# Side-chain substitutions in a minibinder against a Bacillaceae deaminase

A tyrosine on one strand of the target, a deaminase from Bacillaceae, offers a binder both a backbone to pair with and an aromatic ring to cover. Our 85-residue minibinder starts out using both. All structures and binding outcomes here are computed, and none is measured.

Target sequence: MHTNKNNTLHAEMTAINNSAAFLQRKARECVIYTSLEPCIMCLSTIVMTNIRHIVFAVEDKYMNMKPFIDSNDYIDKRIHSYIEGILEKESFAVIQKYDERMAHMVRTGNLQ

Starting binder: GLRLTSIDEDDDQIDVEYERDDGSTMTVIIVAERDDEGRYVDVAVIMPAPEVDLREAPPVIRGTVDALLDDYRENAEEFPEAFAQ

Predicted starting complex, target first:
Amino acid sequence: MHTNKNNTLHAEMTAINNSAAFLQRKARECVIYTSLEPCIMCLSTIVMTNIRHIVFAVEDKYMNMKPFIDSNDYIDKRIHSYIEGILEKESFAVIQKYDERMAHMVRTGNLQ
Amino acid sequence: GLRLTSIDEDDDQIDVEYERDDGSTMTVIIVAERDDEGRYVDVAVIMPAPEVDLREAPPVIRGTVDALLDDYRENAEEFPEAFAQ
């Protein structure tokens, strides 16, 4: 979704990095909202920075993060809210207009 | 509610401050990703968890997505106005 410019420059990563002072004592009381379900990198970073509430619009069926979370007790215990589908139609429309191949992948879980 | 008191935009990040009815402040960090034409195509928002059900779209998140959907604008002033609830 976030292009090939720099694989580590997802919006989530930028938001967390720029919020470090704000998050230092308050992260557990914060929520992060994202247009697309956080990938492996971003979810791990969210957990390690003590953000426990995750809300997103569009599930990423290609990345398929739920089994990753469910199979790792360290991560699973540190996620207190994992809520999908919030403003899903609106956000998916933007993804689809920007990158139809990505929209297909995240919706279906398949390249084709 | 929430009264908008400050907006500080820098590159792809918008820092919004609200004042609650009790005089305390709430800071919201918004990062929006842009395509090569400068249109917003992705967003991440970090904010204090609202006291209401997280399954309801907080006004700041709804405003951000509405601005993105409306015409892919890169106008921070439209984000702040959408959040003035």

Binder strand 4 pairs with the target strand carrying that tyrosine, Y33. Strands 2 to 4 meet the target helix around A15, while a loop and helix 1 cover target residues including V31, Y33, L87 and V94. Each trial alters the parent sequence, meaning the best design so far. Substituted positions always belong to the binder.

## Trial 1: M to G at position 47

With glycine here, the binder is predicted to hold the target far less firmly. M47, in strand 4, forms a backbone hydrogen bond with target V31, whereas the variant has no reliable bound arrangement. Losing the side chain may leave this strand poorly supported.

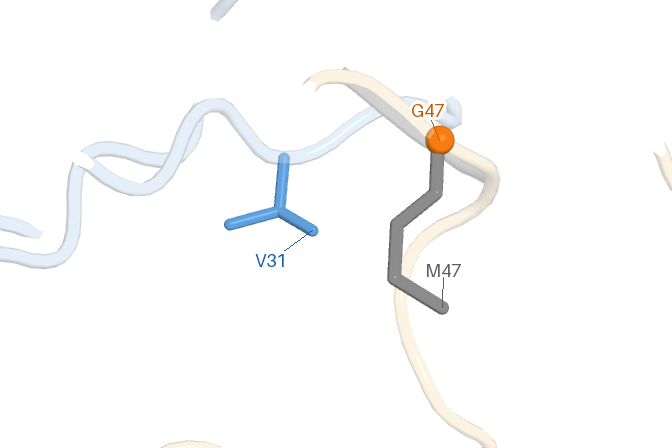
M to G at position 47, with the old side chain in gray, the new residue in orange and target V31 in blue. Throughout, dashed lines are the polar contacts of just the one model drawn; some don't hold up in repeat predictions, and the text doesn't count them.

## Trial 2: L to E at position 54

With glutamate in place, the binder underperforms the parent sequence in the prediction. Loop residue L54 nestles against target V31, H53 and I83, but glutamate only grazes target H80, and the binder shifts. A charge is probably unwelcome on this largely nonpolar patch.

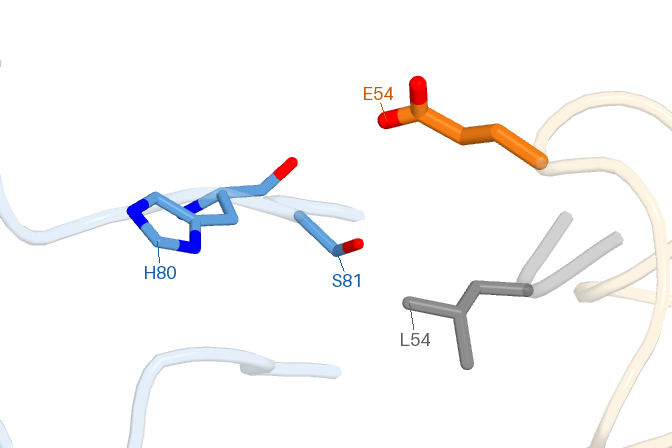
L to E at position 54 near target H80 and S81, with the old binder laid onto the new pose.

## Trial 3: Y to W at position 72

Per the model, binding moves downward with tryptophan. Loop residue Y72 just brushes target K97, and the larger ring finds no lasting partner. So marginal a contact does little to explain the loss.

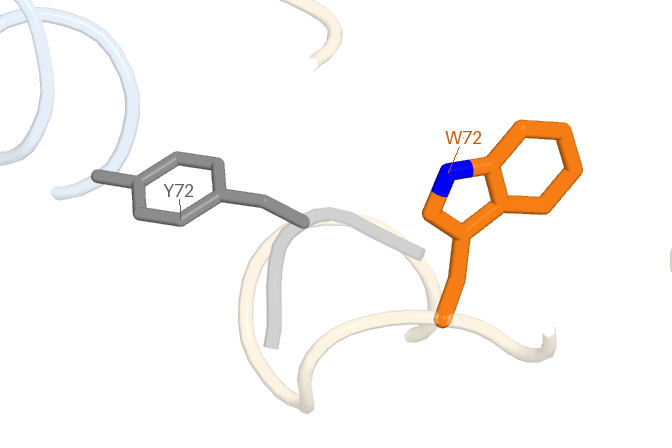
Y to W at position 72, with the old binder overlaid on the new pose and no target residue close enough to draw.

## Trial 4: E to A at position 33

If alanine were placed here, binding would probably be compromised. The binder's loop residue E33 skims target L9 and A11. Alanine settles against A11, and binder A49 gains contact with target C30, so the contacts leave the decline unexplained.

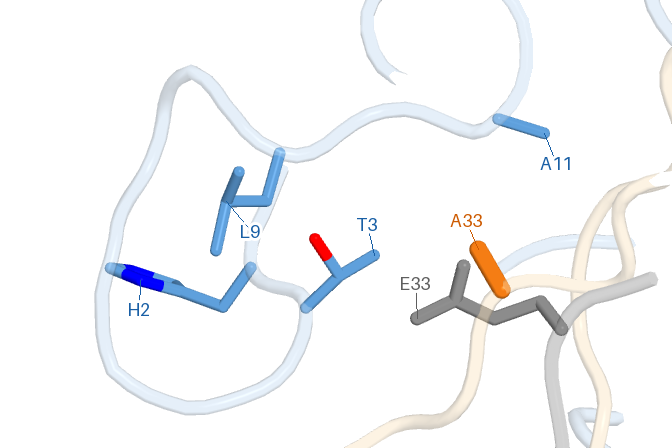
E to A at position 33, with target H2, T3, L9 and A11.

## Trial 5: T to F at position 27

Adding phenylalanine should make binding much weaker. T27, in strand 3, rests against target F22. Aromatic rings can stack, yet the new one keeps no stable target contact, and binder V65 and L69 lose target E90 and V94, respectively. Its bulk may disturb how the binder sits.

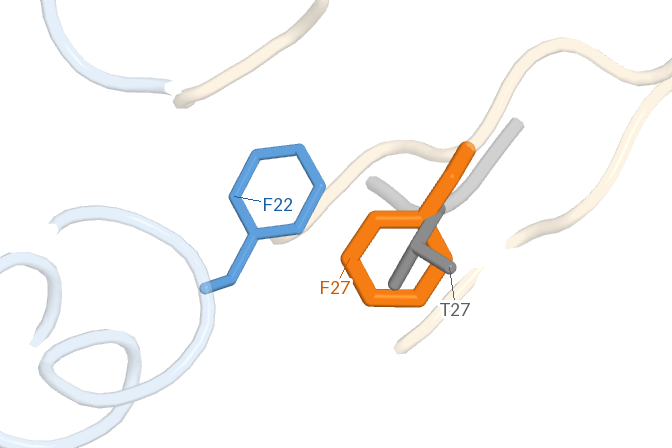
T to F at position 27, with target F22.

## Trial 6: V to Y at position 45

With tyrosine here, the binder is expected to grip less firmly. Both versions of this strand 4 residue lie against target Y33 and bond to its backbone. However, binder I61 loses that tyrosine, and binder A57 and V65 lose target L87, suggesting that the ring crowds its neighbors.

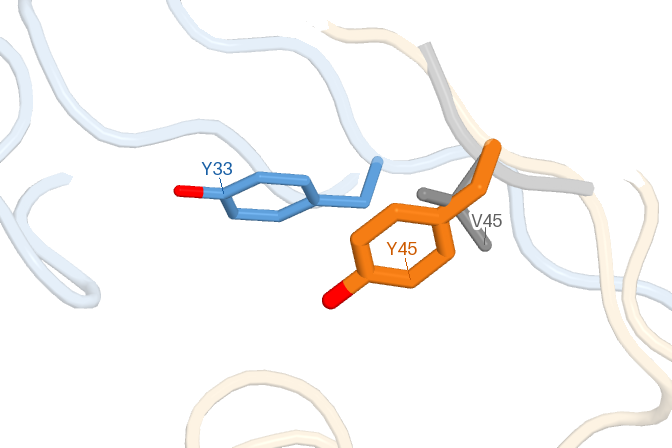
V to Y at position 45, with target Y33.

## Trial 7: L to K at position 69

With lysine in place, predicted binding falls short of the parent sequence. L69, in helix 1, leans on target E90 and V94. Lysine keeps those contacts and adds a backbone-mediated hydrogen bond to target K97. Partly burying a charge may cost more than that bond returns.

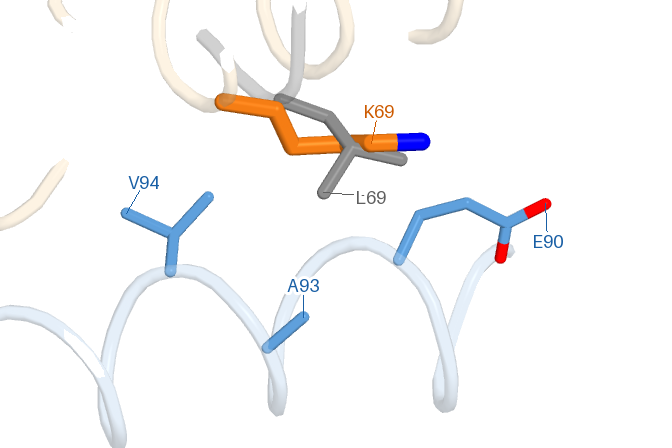
L to K at position 69, with target E90, A93 and V94.

## Trial 8: Y to M at position 72

Computed binding drops with methionine. Where tyrosine only brushes target K97, methionine reaches target V94, while binder V65 loses target E90. Since tryptophan also loses ground, tyrosine may suit this loop in a way that target contacts do not reveal.

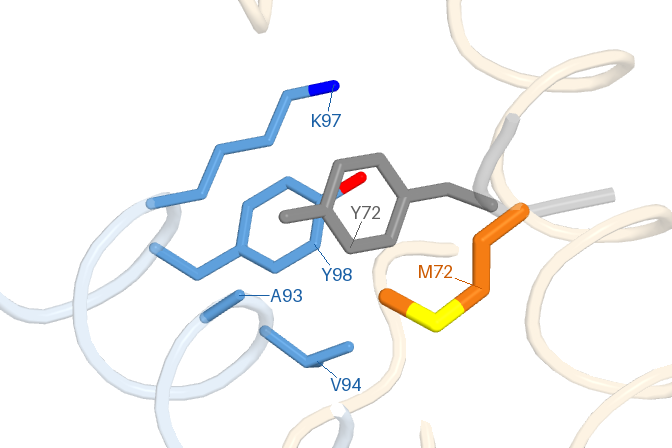
Y to M at position 72, with target A93, V94, K97 and Y98.

## Trial 9: L to A at position 54

If this leucine became alanine, binding would probably be severely compromised. L54 covers target V31, H53 and I83, and the variant cannot be placed on the target with confidence. A methyl group is presumably too small to anchor the loop.

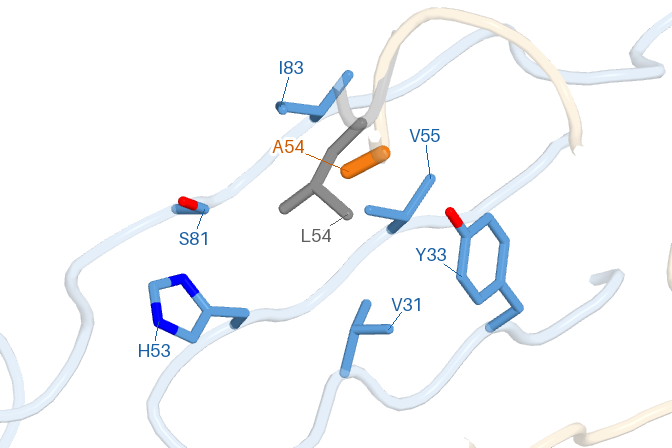
L to A at position 54, with target V31, Y33, H53, V55, S81 and I83.

## Trial 10: L to V at position 54

Introducing valine should make binding weaker. It keeps target V31 and picks up target V55, but gives up H53 and I83. Taken with glutamate and alanine, this suggests that the patch needs both leucine's nonpolar character and its reach.

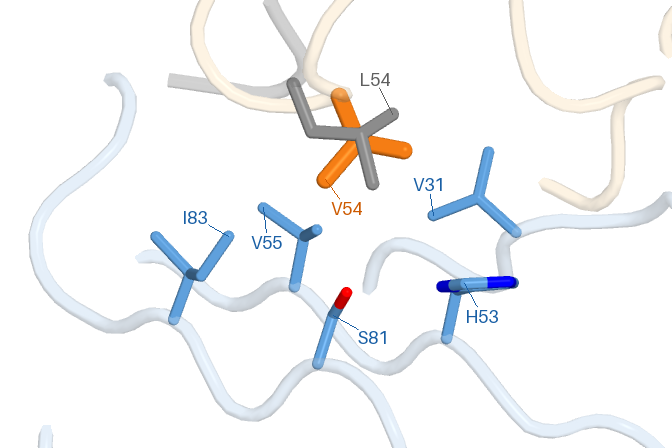
L to V at position 54, with target V31, H53, V55, S81 and I83.

## Trial 11: M to P at position 47

With proline here, the modelled binder holds the target far less firmly. No dependable complex emerges. Proline lacks an amide hydrogen and distorts strands, so it probably disrupts the backbone pairing that M47 makes with target V31.

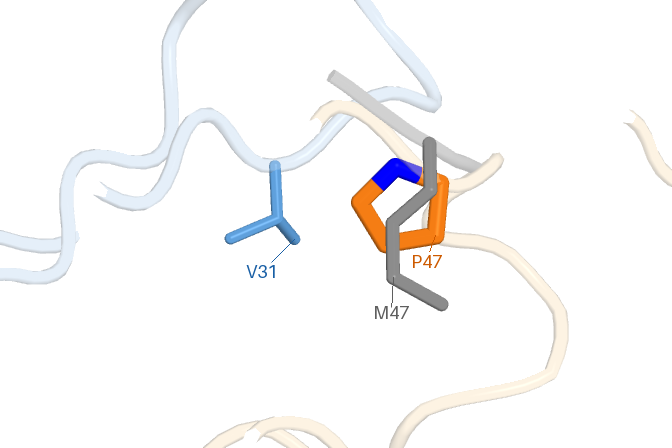
M to P at position 47, with target V31.

## Trial 12: R to I at position 73

With isoleucine in place, the binder is predicted to outperform the parent sequence. Neither residue at this loop position touches the target consistently, so contacts do not explain the gain, which might arise within the binder itself. The substitution is carried forward.

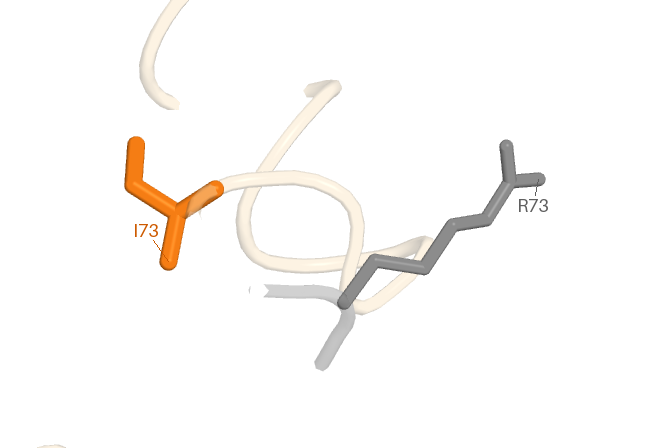
R to I at position 73, with the old binder overlaid on the new pose and no target residue close enough to draw.

## Trial 13: V to P at position 41

Per the model, binding moves upward with proline. In the current parent sequence, V41 only grazes target M1, and proline has no regular partner. Elsewhere, binder E33 gains a hydrogen bond to target T14, binder V43 closes against target S35, and binder D71 forms a salt bridge with target K97. Proline may stiffen the loop leading into strand 4 in a useful shape. It joins I73 in the parent sequence.

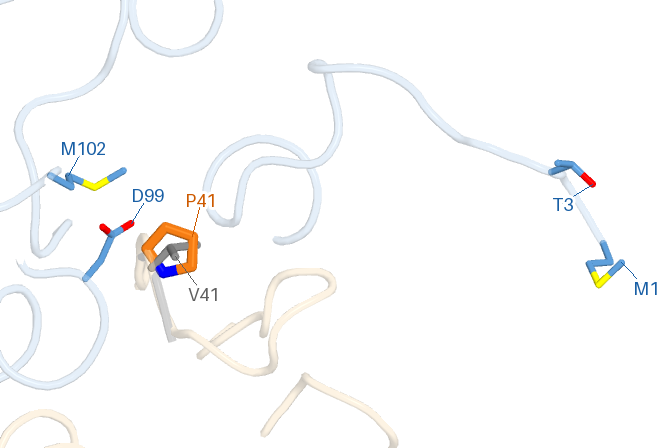
V to P at position 41, with target M1, T3, D99 and M102.

## Trial 14: I to F at position 61

If phenylalanine were placed here, binding would probably suffer greatly. I61, in helix 1, sits against target Y33, and the ring extends that contact to target V31, V55 and I86. Meanwhile, binder R39 and Y40 lose target Y98, and the hydrogen bond to target T14 disappears. Extra local bulk may unseat distant contacts.

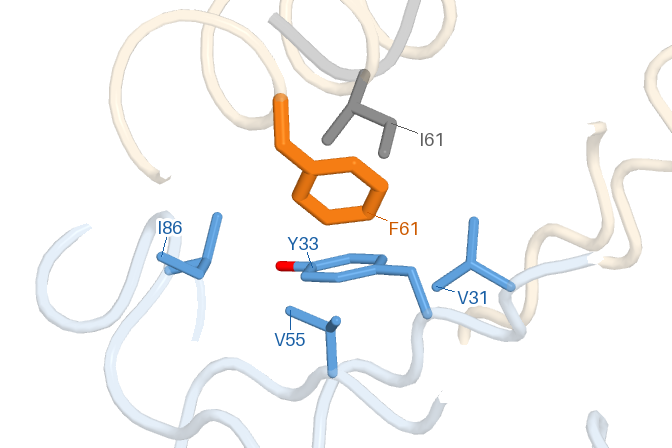
I to F at position 61 near target V31, Y33, V55 and I86, with the old binder laid onto the new pose.

## Trial 15: M to I at position 47

Adding isoleucine should make binding much weaker. The backbone bond to target V31 survives, but binder L54 loses target H53 and binder L69 loses target E90, despite new contacts nearby. Isoleucine generally suits strands, so its result, alongside glycine and proline, suggests that methionine's long, unbranched side chain also matters.

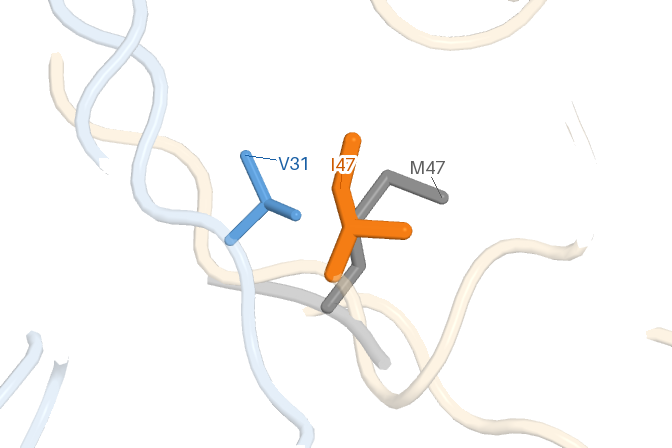
M to I at position 47, with target V31.

## Trial 16: P to H at position 58

With histidine here, the binder's predicted hold is far looser. Loop residue P58 has no persistent target contact. Histidine reaches target I86, but binder E33 loses its bond to target T14 and binder Y40 leaves target Y98. Proline may be shaping the approach to helix 1.

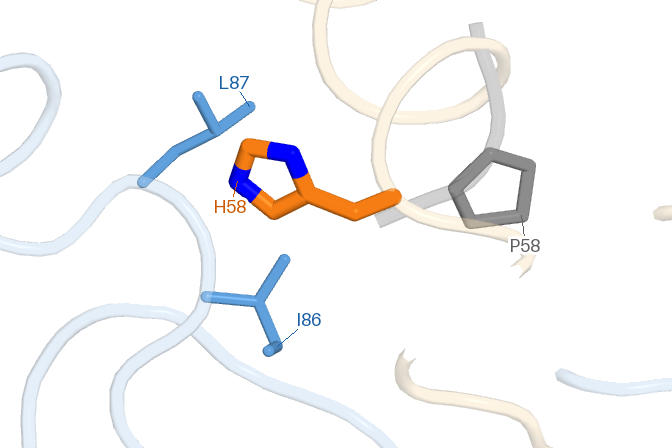
P to H at position 58 near target I86 and L87, with the old binder laid onto the new pose.

## Trial 17: A to I at position 49

With isoleucine in place, the binder is expected to fall far behind the parent sequence. This loop position keeps its backbone bond to target E29 and its contact with target C30, but trades packing against target V31 for E29 and H53. The space just beyond strand 4 may favor a small residue.

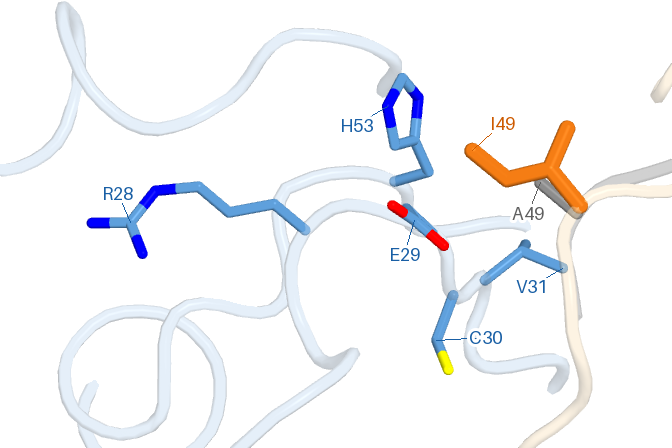
A to I at position 49, with target R28, E29, C30, V31 and H53.

## Trial 18: I to M at position 46

Computed binding moves neither clearly up nor down with methionine. I46, in strand 4, meets target A15, I16, L23 and I32. Methionine keeps I16 and I32 and exchanges the others for target F22 and I51. This nonpolar pocket seems to accept either shape, and the parent sequence retains isoleucine.

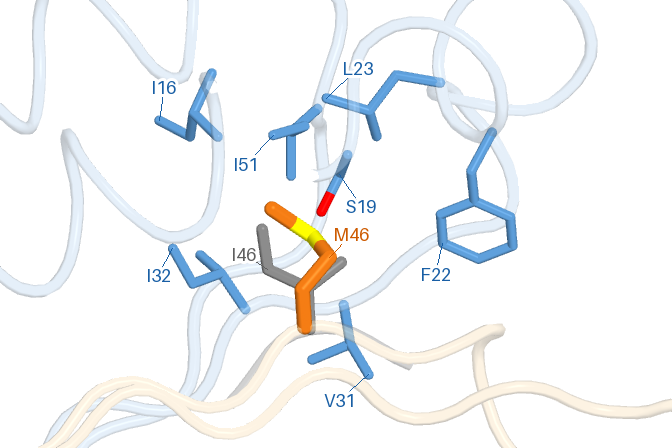
I to M at position 46, with target I16, S19, F22, L23, V31, I32 and I51.

## Trial 19: D to Y at position 42

If this aspartate became tyrosine, binding would probably be badly compromised. Loop residue D42 touches target A11 and lies near the like-charged target E12. Tyrosine instead meets target L36, I95 and M102 and hydrogen-bonds to target D99, while binder E33 loses its bond to target T14 and binder Y40 loses target Y98. Rearranging the loop may outweigh any relief from charge repulsion.

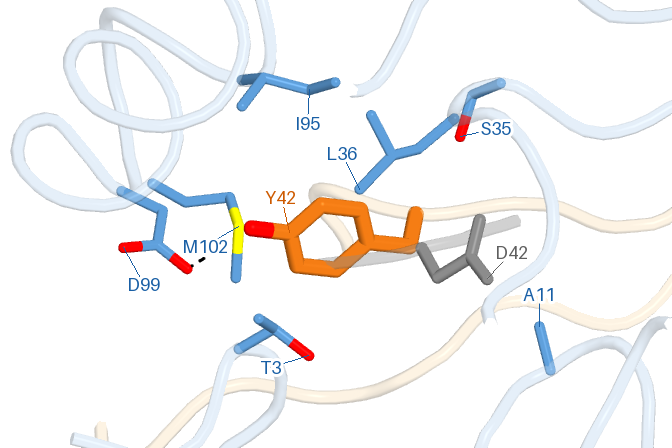
D to Y at position 42, with target T3, A11, S35, L36, I95, D99 and M102.

## The final design

The best design comes from trial 13 and combines R to I at position 73 with V to P at position 41. It is predicted to bind far better than the starting binder, and its interface is modelled with confidence.

Final binder: GLRLTSIDEDDDQIDVEYERDDGSTMTVIIVAERDDEGRYPDVAVIMPAPEVDLREAPPVIRGTVDALLDDYIENAEEFPEAFAQ

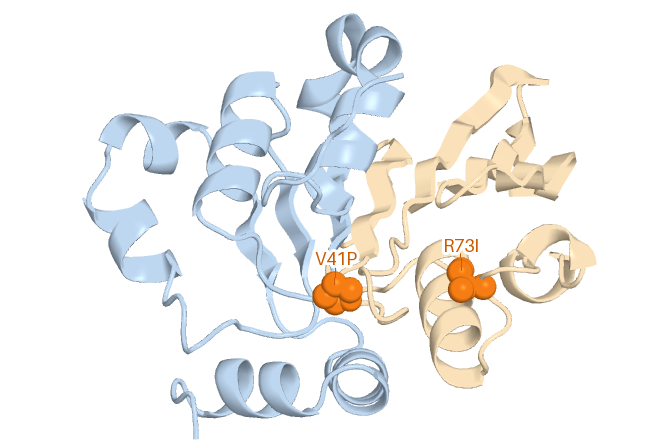
The final complex, with the target pale blue, the binder pale orange and the substituted side chains P41 and I73 as orange spheres.

## What this target wants from a binder

The predictions favor backbone pairing from binder V43, V45, M47 and A49 to target S35, Y33, V31 and E29, respectively. Along this stretch they prefer compact valine at 45, methionine at 47 and small alanine at 49, while the nonpolar pocket at 46 takes isoleucine or methionine. Around it, they favor leucine at 54 for the patch at target V31, isoleucine at 61 against target Y33, and leucine at 69 against target V94.

In the binder's loops, the predictions favor proline at 41 and 58 and isoleucine at 73, although none steadily touches the target. They also favor keeping E33, D42 and Y72, and the best design pairs binder D71 with target K97.

The changes to avoid, on these predictions, are glycine or proline in the paired strand, a shorter side chain at 54, charge at 54 or 69, and aromatic bulk at 27, 42, 45 or 61. A larger side chain often gains local contacts while the modelled interface as a whole gets worse.